Researcher: How does a small helical protein cover exposed hydrophobic side chains while accommodating the charges beside them? That is the problem at this site on a nucleotidyltransferase domain-containing protein from a Rhodospirillaceae bacterium.

The target sequence is: MSIGELTRLDTVVQVLRAHEAALQRDGVRHVDVFGSLARGSADVRSDVDLCVELDPAARAKGFAQVGQIEDLRAQLRAIVGAPVDLVVAPVSKPDLRRHIDEDAVRAF

The starting minibinder, of 88 residues, is: MTPEEALEKIKEILSEYEEDSLDKAFEILEEFMEENNIDPELRELLKEARESEESRKYFAGFLRLAAQNYPDFSDIFKKLAKQVEKKQ

Predicted starting complex, target first:
Amino acid sequence: MSIGELTRLDTVVQVLRAHEAALQRDGVRHVDVFGSLARGSADVRSDVDLCVELDPAARAKGFAQVGQIEDLRAQLRAIVGAPVDLVVAPVSKPDLRRHIDEDAVRAF
Amino acid sequence: MTPEEALEKIKEILSEYEEDSLDKAFEILEEFMEENNIDPELRELLKEARESEESRKYFAGFLRLAAQNYPDFSDIFKKLAKQVEKKQ
Repeated sequence: MSIGELTRLDTVVQVLRAHEAALQRDGVRHVDVFGSLARGSADVRSDVDLCVELDPAARAKGFAQVGQIEDLRAQLRAIVGAPVDLVVAPVSKPDLRRHIDEDAVRAF
Repeated sequence: MTPEEALEKIKEILSEYEEDSLDKAFEILEEFMEENNIDPELRELLKEARESEESRKYFAGFLRLAAQNYPDFSDIFKKLAKQVEKKQ
């Protein structure tokens, strides 16, 4: 099956993959796209919902988590070129984990 | 207070160009979290963010962490984070 044009989802996935090596050097193991973009219901200017899995050694603990999340969101926003809503795995709340798992498209 | 009331108060305070606007926003969010019995660990992180030298950055980061941990309030927390991020 061929796809005639890149979607916004395909474009976001491609740019994330293009930065895979840099993100992995910073401790990012995986990035998934989820939410309205992954479902195909996002408009052109919708925020991009991303779920990131970090290497265990790279995951901050306690208060350092707060800074890590904002730094990573800003980095991903710069890569994607649009506002990013970030979730860092593992997701402990069952409802949020299920929501992500239902929609997720693995960028890498 | 209700989530919508907390959001509106914080938005009004952050629209002001006053030196203590961010500190007032922390105070309202702390009150909201106490009234709604939010996880004590998250409430402690908010207090640490308030006391940090980069309190605006850590306020935004906290709000996104809270959105992840409390899906019922996720939209509110995300909207507040975006508001905090717009203030330079």

Modeller: Every structure and binding outcome here comes from prediction, and none from measurement. The target presents nonpolar Phe63, Val66 and Ile69 on a helix that continues into Glu70, Asp71 and Arg73, with Asp85 and Val87 on a nearby strand. The binder meets them mainly with its third, fourth and fifth helices.

Researcher: With that design as the reference, what does E48Q/Y58H do?

Modeller: Binder Glu48, in helix 3, rests against target Phe63, while Tyr58, in helix 4, covers target Phe63, Val66 and Gly67. The pair is predicted to stabilize the complex greatly, and this mutant becomes the reference. Gln48 and His58 keep those contacts except for Gly67. Binder Ser52 now meets Phe63, and binder Lys78 eases off target Asp85. A smaller ring may fit better against the target helix, but neither replacement can be credited alone.

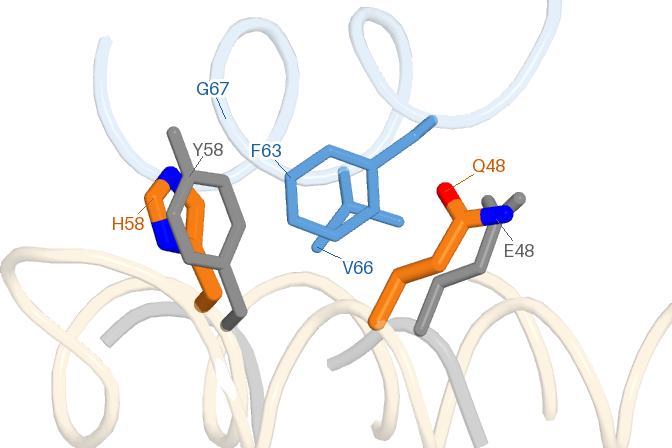
Y58H and E48Q beside target Phe63, Val66 and Gly67, with old side chains gray, new ones orange and target residues blue. Here and below, any dashes link polar atoms that lie close in one sampled model; a bond that most other predictions lack is treated as absent in the text.

Researcher: What about E85D?

Modeller: Binder Glu85, in helix 5, lies against target Arg73 and forms a salt bridge with it, close to the like charge of target Glu70. The replacement is predicted to destabilize the complex. Asp85 keeps the bridge and the nearby like charge but loses the packing, and binder Arg64 switches its salt bridge from target Asp85 to Glu70. The shorter acid may unsettle this network of charges.

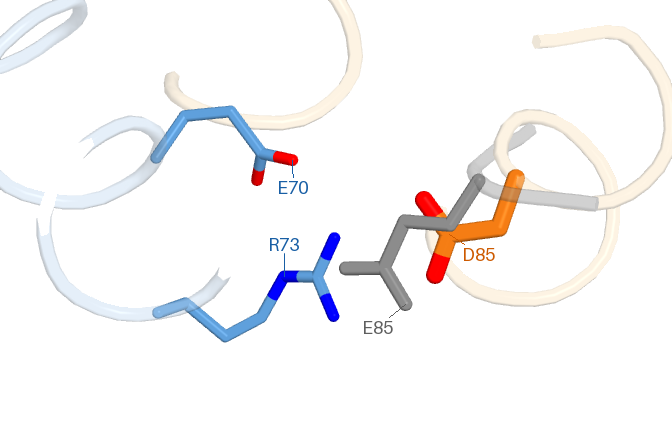
E85D with target Glu70 and Arg73.

Researcher: And A49K/R64L?

Modeller: Binder Ala49, in helix 3, touches target Phe63. Arg64, in helix 4, lies against target Arg73 and Asp85, pairing with the acid. Strong destabilization of the complex is predicted. No reliable binding arrangement emerges, so the cause is uncertain: lysine may crowd the aromatic ring, and leucine cannot form the salt bridge.

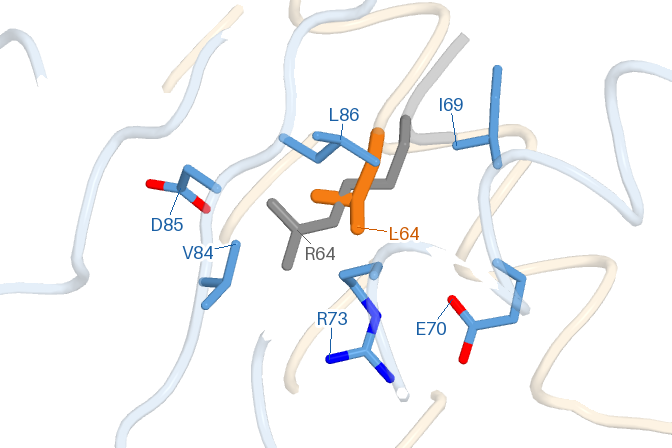
R64L, laid onto the earlier design's pose, with target residues including Ile69, Arg73 and Asp85.

Researcher: How does Q68T/E85R fare?

Modeller: Binder Gln68, in helix 4, contacts target Val87 and hydrogen-bonds to the backbone of Val88, while binder Glu85 pairs with target Arg73. This mutant is predicted to destabilize the complex. Thr68 has no lasting contact, and Arg85 bridges to target Glu70 but sits near the positive Arg73. The new ion pair probably cannot make up for a lost hold on the strand, though the effects are not separated.

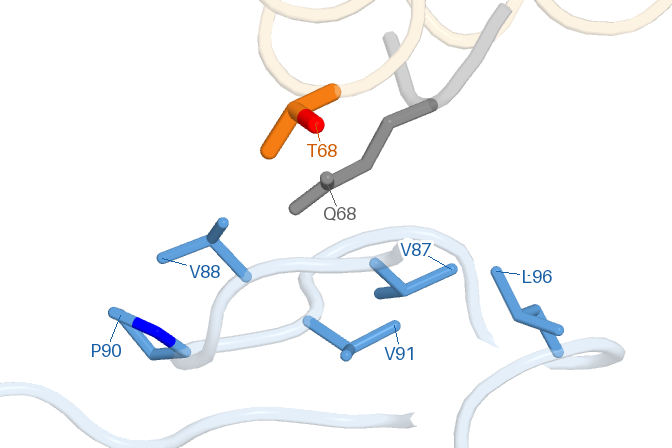
Q68T with target residues including Val87, Val88 and Pro90.

Researcher: What happens with E31K/A60I?

Modeller: Binder Glu31, in helix 2, has no persistent target contact, and Ala60, in helix 4, touches target Glu70. Together the replacements are predicted to destabilize the complex. Ile60 still touches Glu70 and Lys31 gains no partner, so the contacts leave this result unexplained.

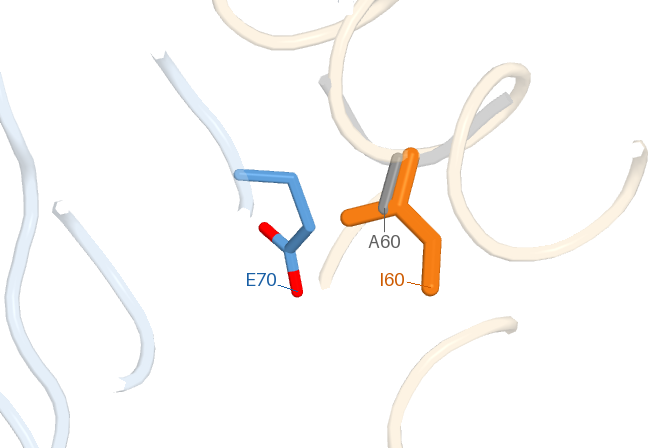
A60I beside target Glu70.

Researcher: What does K78M do?

Modeller: Binder Lys78, in helix 5, only grazes target Asp85 in the reference. Methionine is predicted to destabilize the complex greatly. It actually packs more closely against Asp85, but brings no positive charge. Lysine may be useful near this acid even without a steady salt bridge.

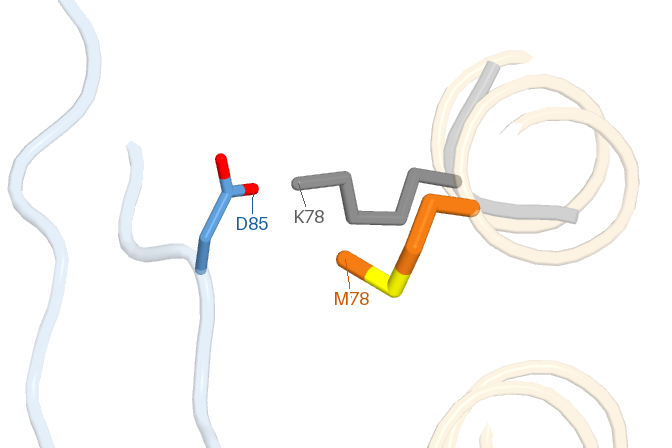
K78M beside target Asp85.

Researcher: And Q68D?

Modeller: This replaces the binder glutamine that reaches target Val87 and the Val88 backbone. The prediction is a large destabilization of the complex. Asp68 only brushes target Val88 and Ser92. Like threonine, aspartate is shorter than glutamine, which suggests that reach matters. Its charged side chain also cannot donate a hydrogen bond.

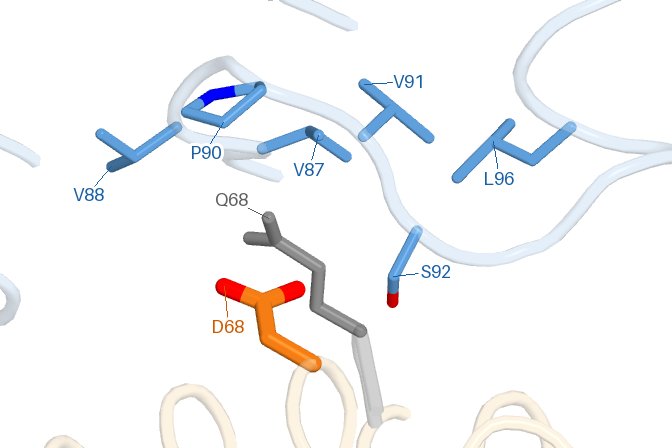
Q68D with target residues including Val87, Val88 and Ser92.

Researcher: What about F62N?

Modeller: Binder Phe62, in helix 4, makes only glancing contact with target Val66. Asparagine here is predicted to destabilize the complex severely, and the binder cannot be placed with confidence. So little direct contact hardly explains that. The ring may instead support the binder's own fold.

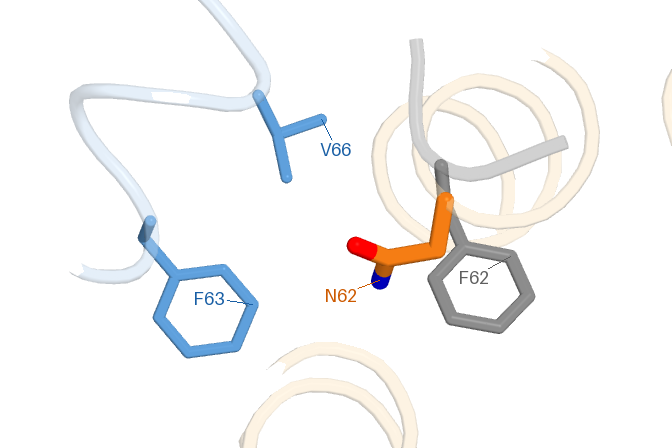
F62N with target Phe63 and Val66.

Researcher: How does A49D/S52F compare?

Modeller: Binder Ala49 and the loop residue Ser52 both lie against target Phe63. This pair is predicted to destabilize the complex greatly, leaving no dependable pose. A carboxylate beside the ring could be costly to desolvate, and Phe52 could crowd it. Both mutants with a charge at binder position 49 fare badly, but each carries another replacement.

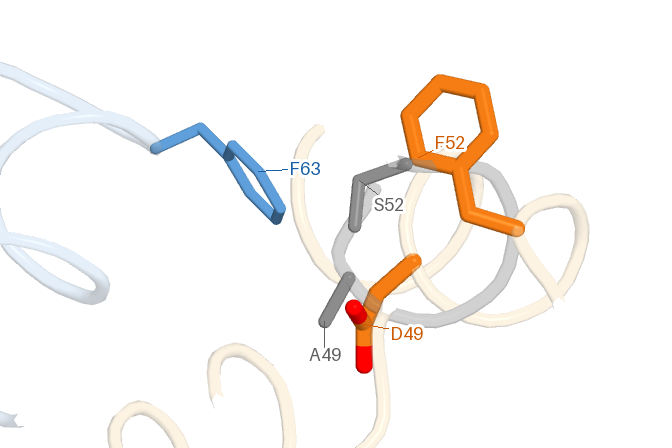
A49D and S52F with target Phe63.

Researcher: What happens with R56L?

Modeller: Binder Arg56, in helix 4, has no lasting contact with the target. Leucine is predicted to stabilize the complex, so it joins E48Q/Y58H in the reference. Leu56 has no steady partner either, and binder Ser52 loses its contact with target Phe63, so the interface does not explain the gain. An effect on the binder's own helix is possible.

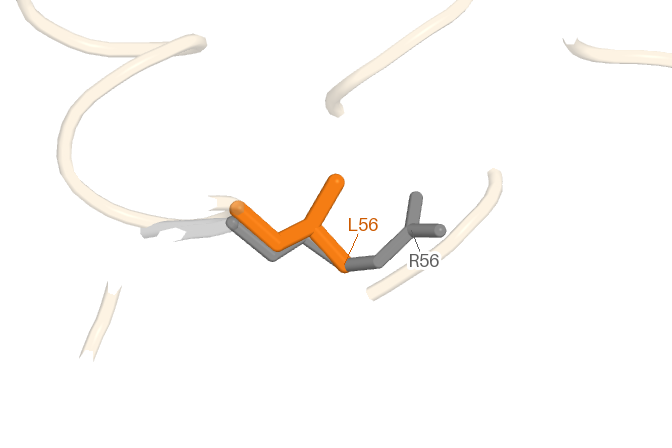
R56L, with no target residue near enough to be drawn.

Researcher: And L65A?

Modeller: Binder Leu65, in helix 4, sits against target Ile69. The replacement is predicted to destabilize the complex. Ala65 scarcely reaches Ile69, and although binder Lys57 gains contact with target Gly67, that apparently does not repay the lost hydrophobic packing.

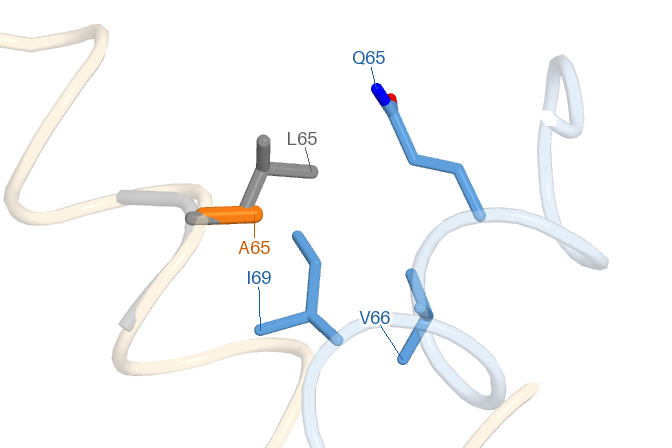
L65A with target Gln65, Val66 and Ile69.

Researcher: What does H58W do?

Modeller: Binder His58 lies against target Phe63 and Val66. Tryptophan is predicted to destabilize the complex sharply. There is no trustworthy pose to inspect, but its fused rings may be too large for the space beside the target helix.

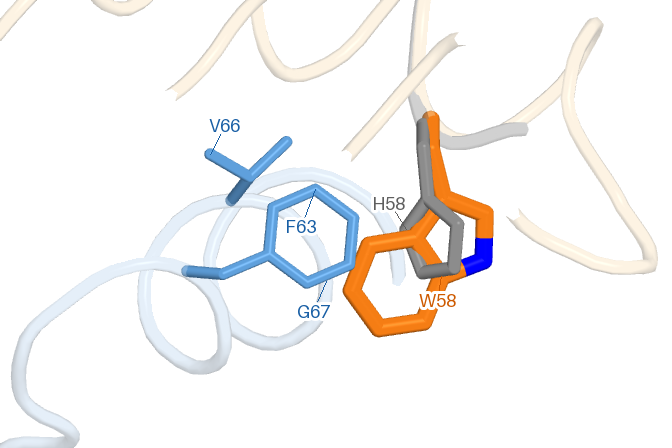
H58W with target Phe63, Val66 and Gly67.

Researcher: And H58F?

Modeller: The starting point is again histidine against target Phe63 and Val66. Phenylalanine is predicted to destabilize the complex, though less than tryptophan. It keeps both contacts and reaches target Gly67, as the original tyrosine does, while binder Leu45 gains target Gly62. More contact is therefore not necessarily better. Histidine's smaller, polar ring may suit this spot best of the rings tried.

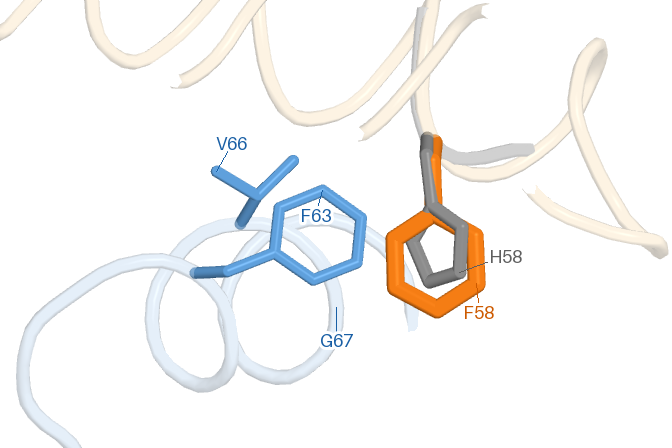
H58F with target Phe63, Val66 and Gly67.

Researcher: How about N69K?

Modeller: Binder Asn69, in helix 4, lightly touches Ser92 and Lys93 in a target loop. The predicted stability of the complex is essentially unchanged, and the reference stays. Lys69 makes no persistent contact, which suggests that those light touches contribute little.

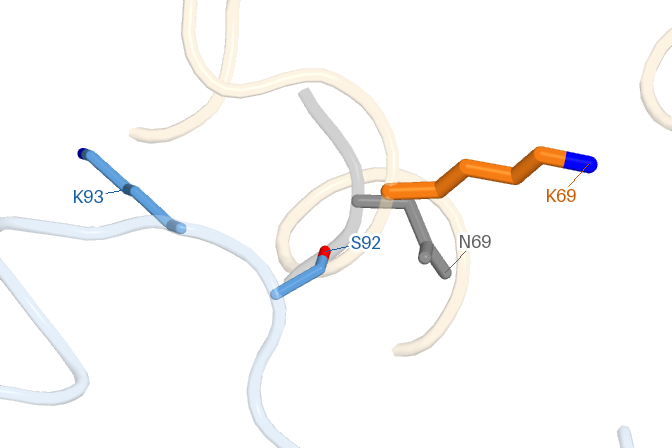
N69K with target Ser92 and Lys93.

Researcher: What comes of G61A/N69F?

Modeller: Binder Gly61, in helix 4, skims target Val66, Ile69 and Glu70, while Asn69 brushes target Ser92 and Lys93. The mutant is predicted to destabilize the complex greatly, with no reliable placement. Since position 69 tolerates lysine, suspicion falls on the added methyl at 61, which may hold the helices apart. Phe69 could also be responsible, however.

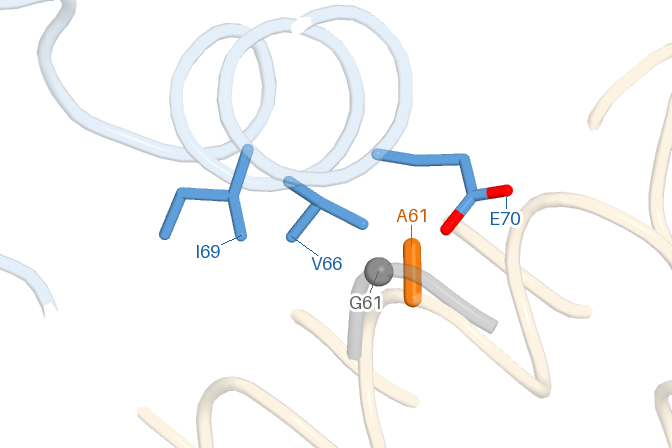
G61A with target Val66, Ile69 and Glu70.

Researcher: What about H58W/R64F?

Modeller: Binder His58 contacts target Phe63 and Val66, and binder Arg64 lies against target Asp85 in a salt bridge. A large destabilization of the complex is predicted, and the pose is uncertain. Phenylalanine cannot keep the bridge, but H58W alone already has a severe effect, so this says little about position 64.

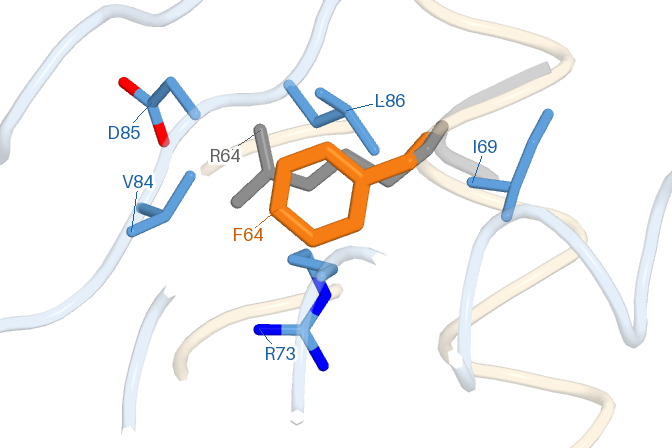
R64F with target residues including Ile69, Arg73 and Asp85.

Researcher: And P71Y?

Modeller: Binder Pro71, in the loop after helix 4, rests on target Lys93. Tyrosine is predicted to leave the complex about as stable as before, and it is not carried forward. Tyr71 also rests on Lys93, so this position probably has room for different shapes.

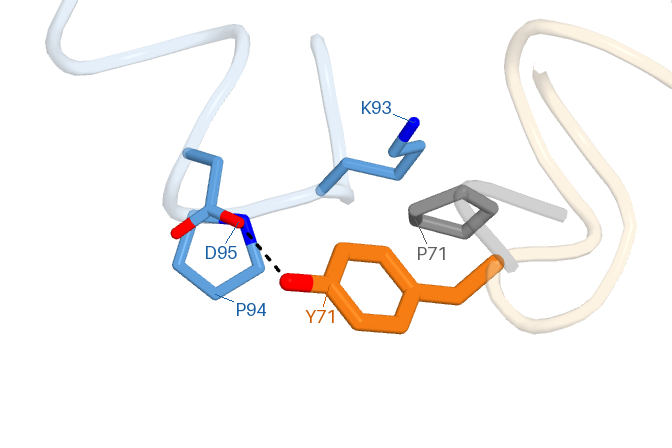
P71Y with target Lys93, Pro94 and Asp95.

Researcher: How does K57L/K78P fare?

Modeller: Binder Lys57, in helix 4, lies along target Glu70 and forms a salt bridge with Asp71, while binder Lys78 grazes target Asp85. These replacements are predicted to destabilize the complex strongly. Leu57 keeps the packing without the bridge, and Pro78 has no steady contact. Binder Ala60 and Gln88 lose target Glu70, binder Arg64 shifts its packing from Asp85 to the like-charged target Arg73, and binder Gln68 gains packing against target Val88. Lost positive charges and a proline within helix 5 could both contribute.

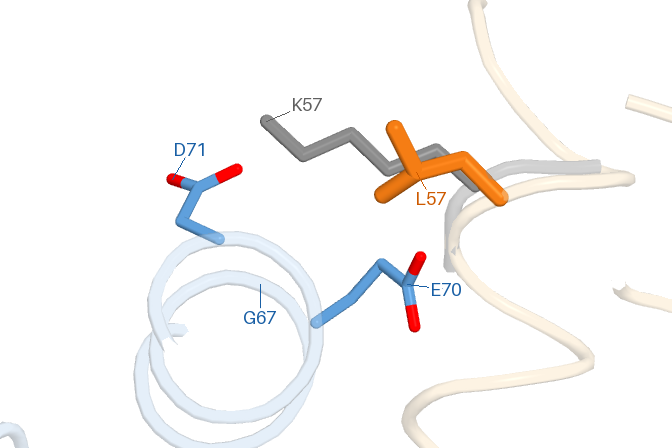
K57L with target Gly67, Glu70 and Asp71.

Researcher: Which design is best overall?

Modeller: The one carrying E48Q/R56L/Y58H. Relative to the start, these replacements are predicted to stabilize the complex greatly, and the interface is modelled with confidence.

Its sequence is: MTPEEALEKIKEILSEYEEDSLDKAFEILEEFMEENNIDPELRELLKQARESEESLKHFAGFLRLAAQNYPDFSDIFKKLAKQVEKKQ

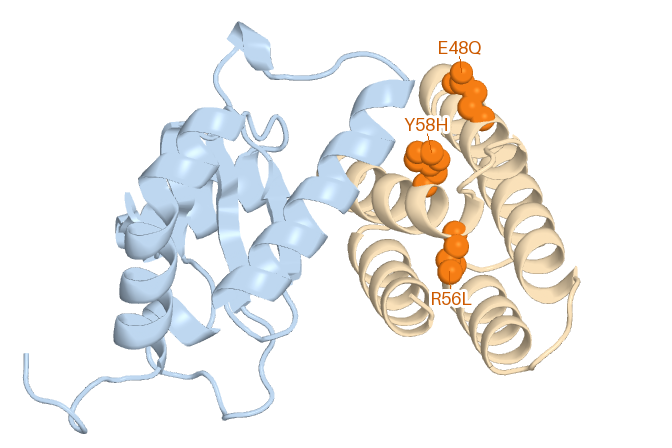
The whole final complex, with the target pale blue, the binder pale orange and the side chains changed by E48Q/R56L/Y58H as orange spheres.

Researcher: What does this target want from a binder?

Modeller: The predictions favor a close, uncrowded fit over its hydrophobic helix. Binder Leu45, Gln48 and His58 gather around target Phe63, with His58 also meeting Val66, and binder Leu65 covers target Ile69 better than alanine does. At position 68, they favor glutamine, long and polar enough to hydrogen-bond to the target's Val88 backbone.

Around that patch, they favor complementary charges: binder Lys57 against target Asp71, binder Arg64 and Lys78 near target Asp85, binder Lys82 bridging target Asp47 and Asp85, and binder Glu85 reaching target Arg73. Of these, only Lys78 and Glu85 are supported by single replacements. Binder Leu56 and Phe62 are favored despite little or no target contact, while positions 69 and 71 each tolerate a quite different residue.

The predictions disfavor larger rings at binder position 58, shorter side chains at 65, 68 and 85, and losing the lysine at 78. Charge at 49 and added bulk at 52, 60 or 61 also look unfavorable, though that evidence comes only from paired replacements.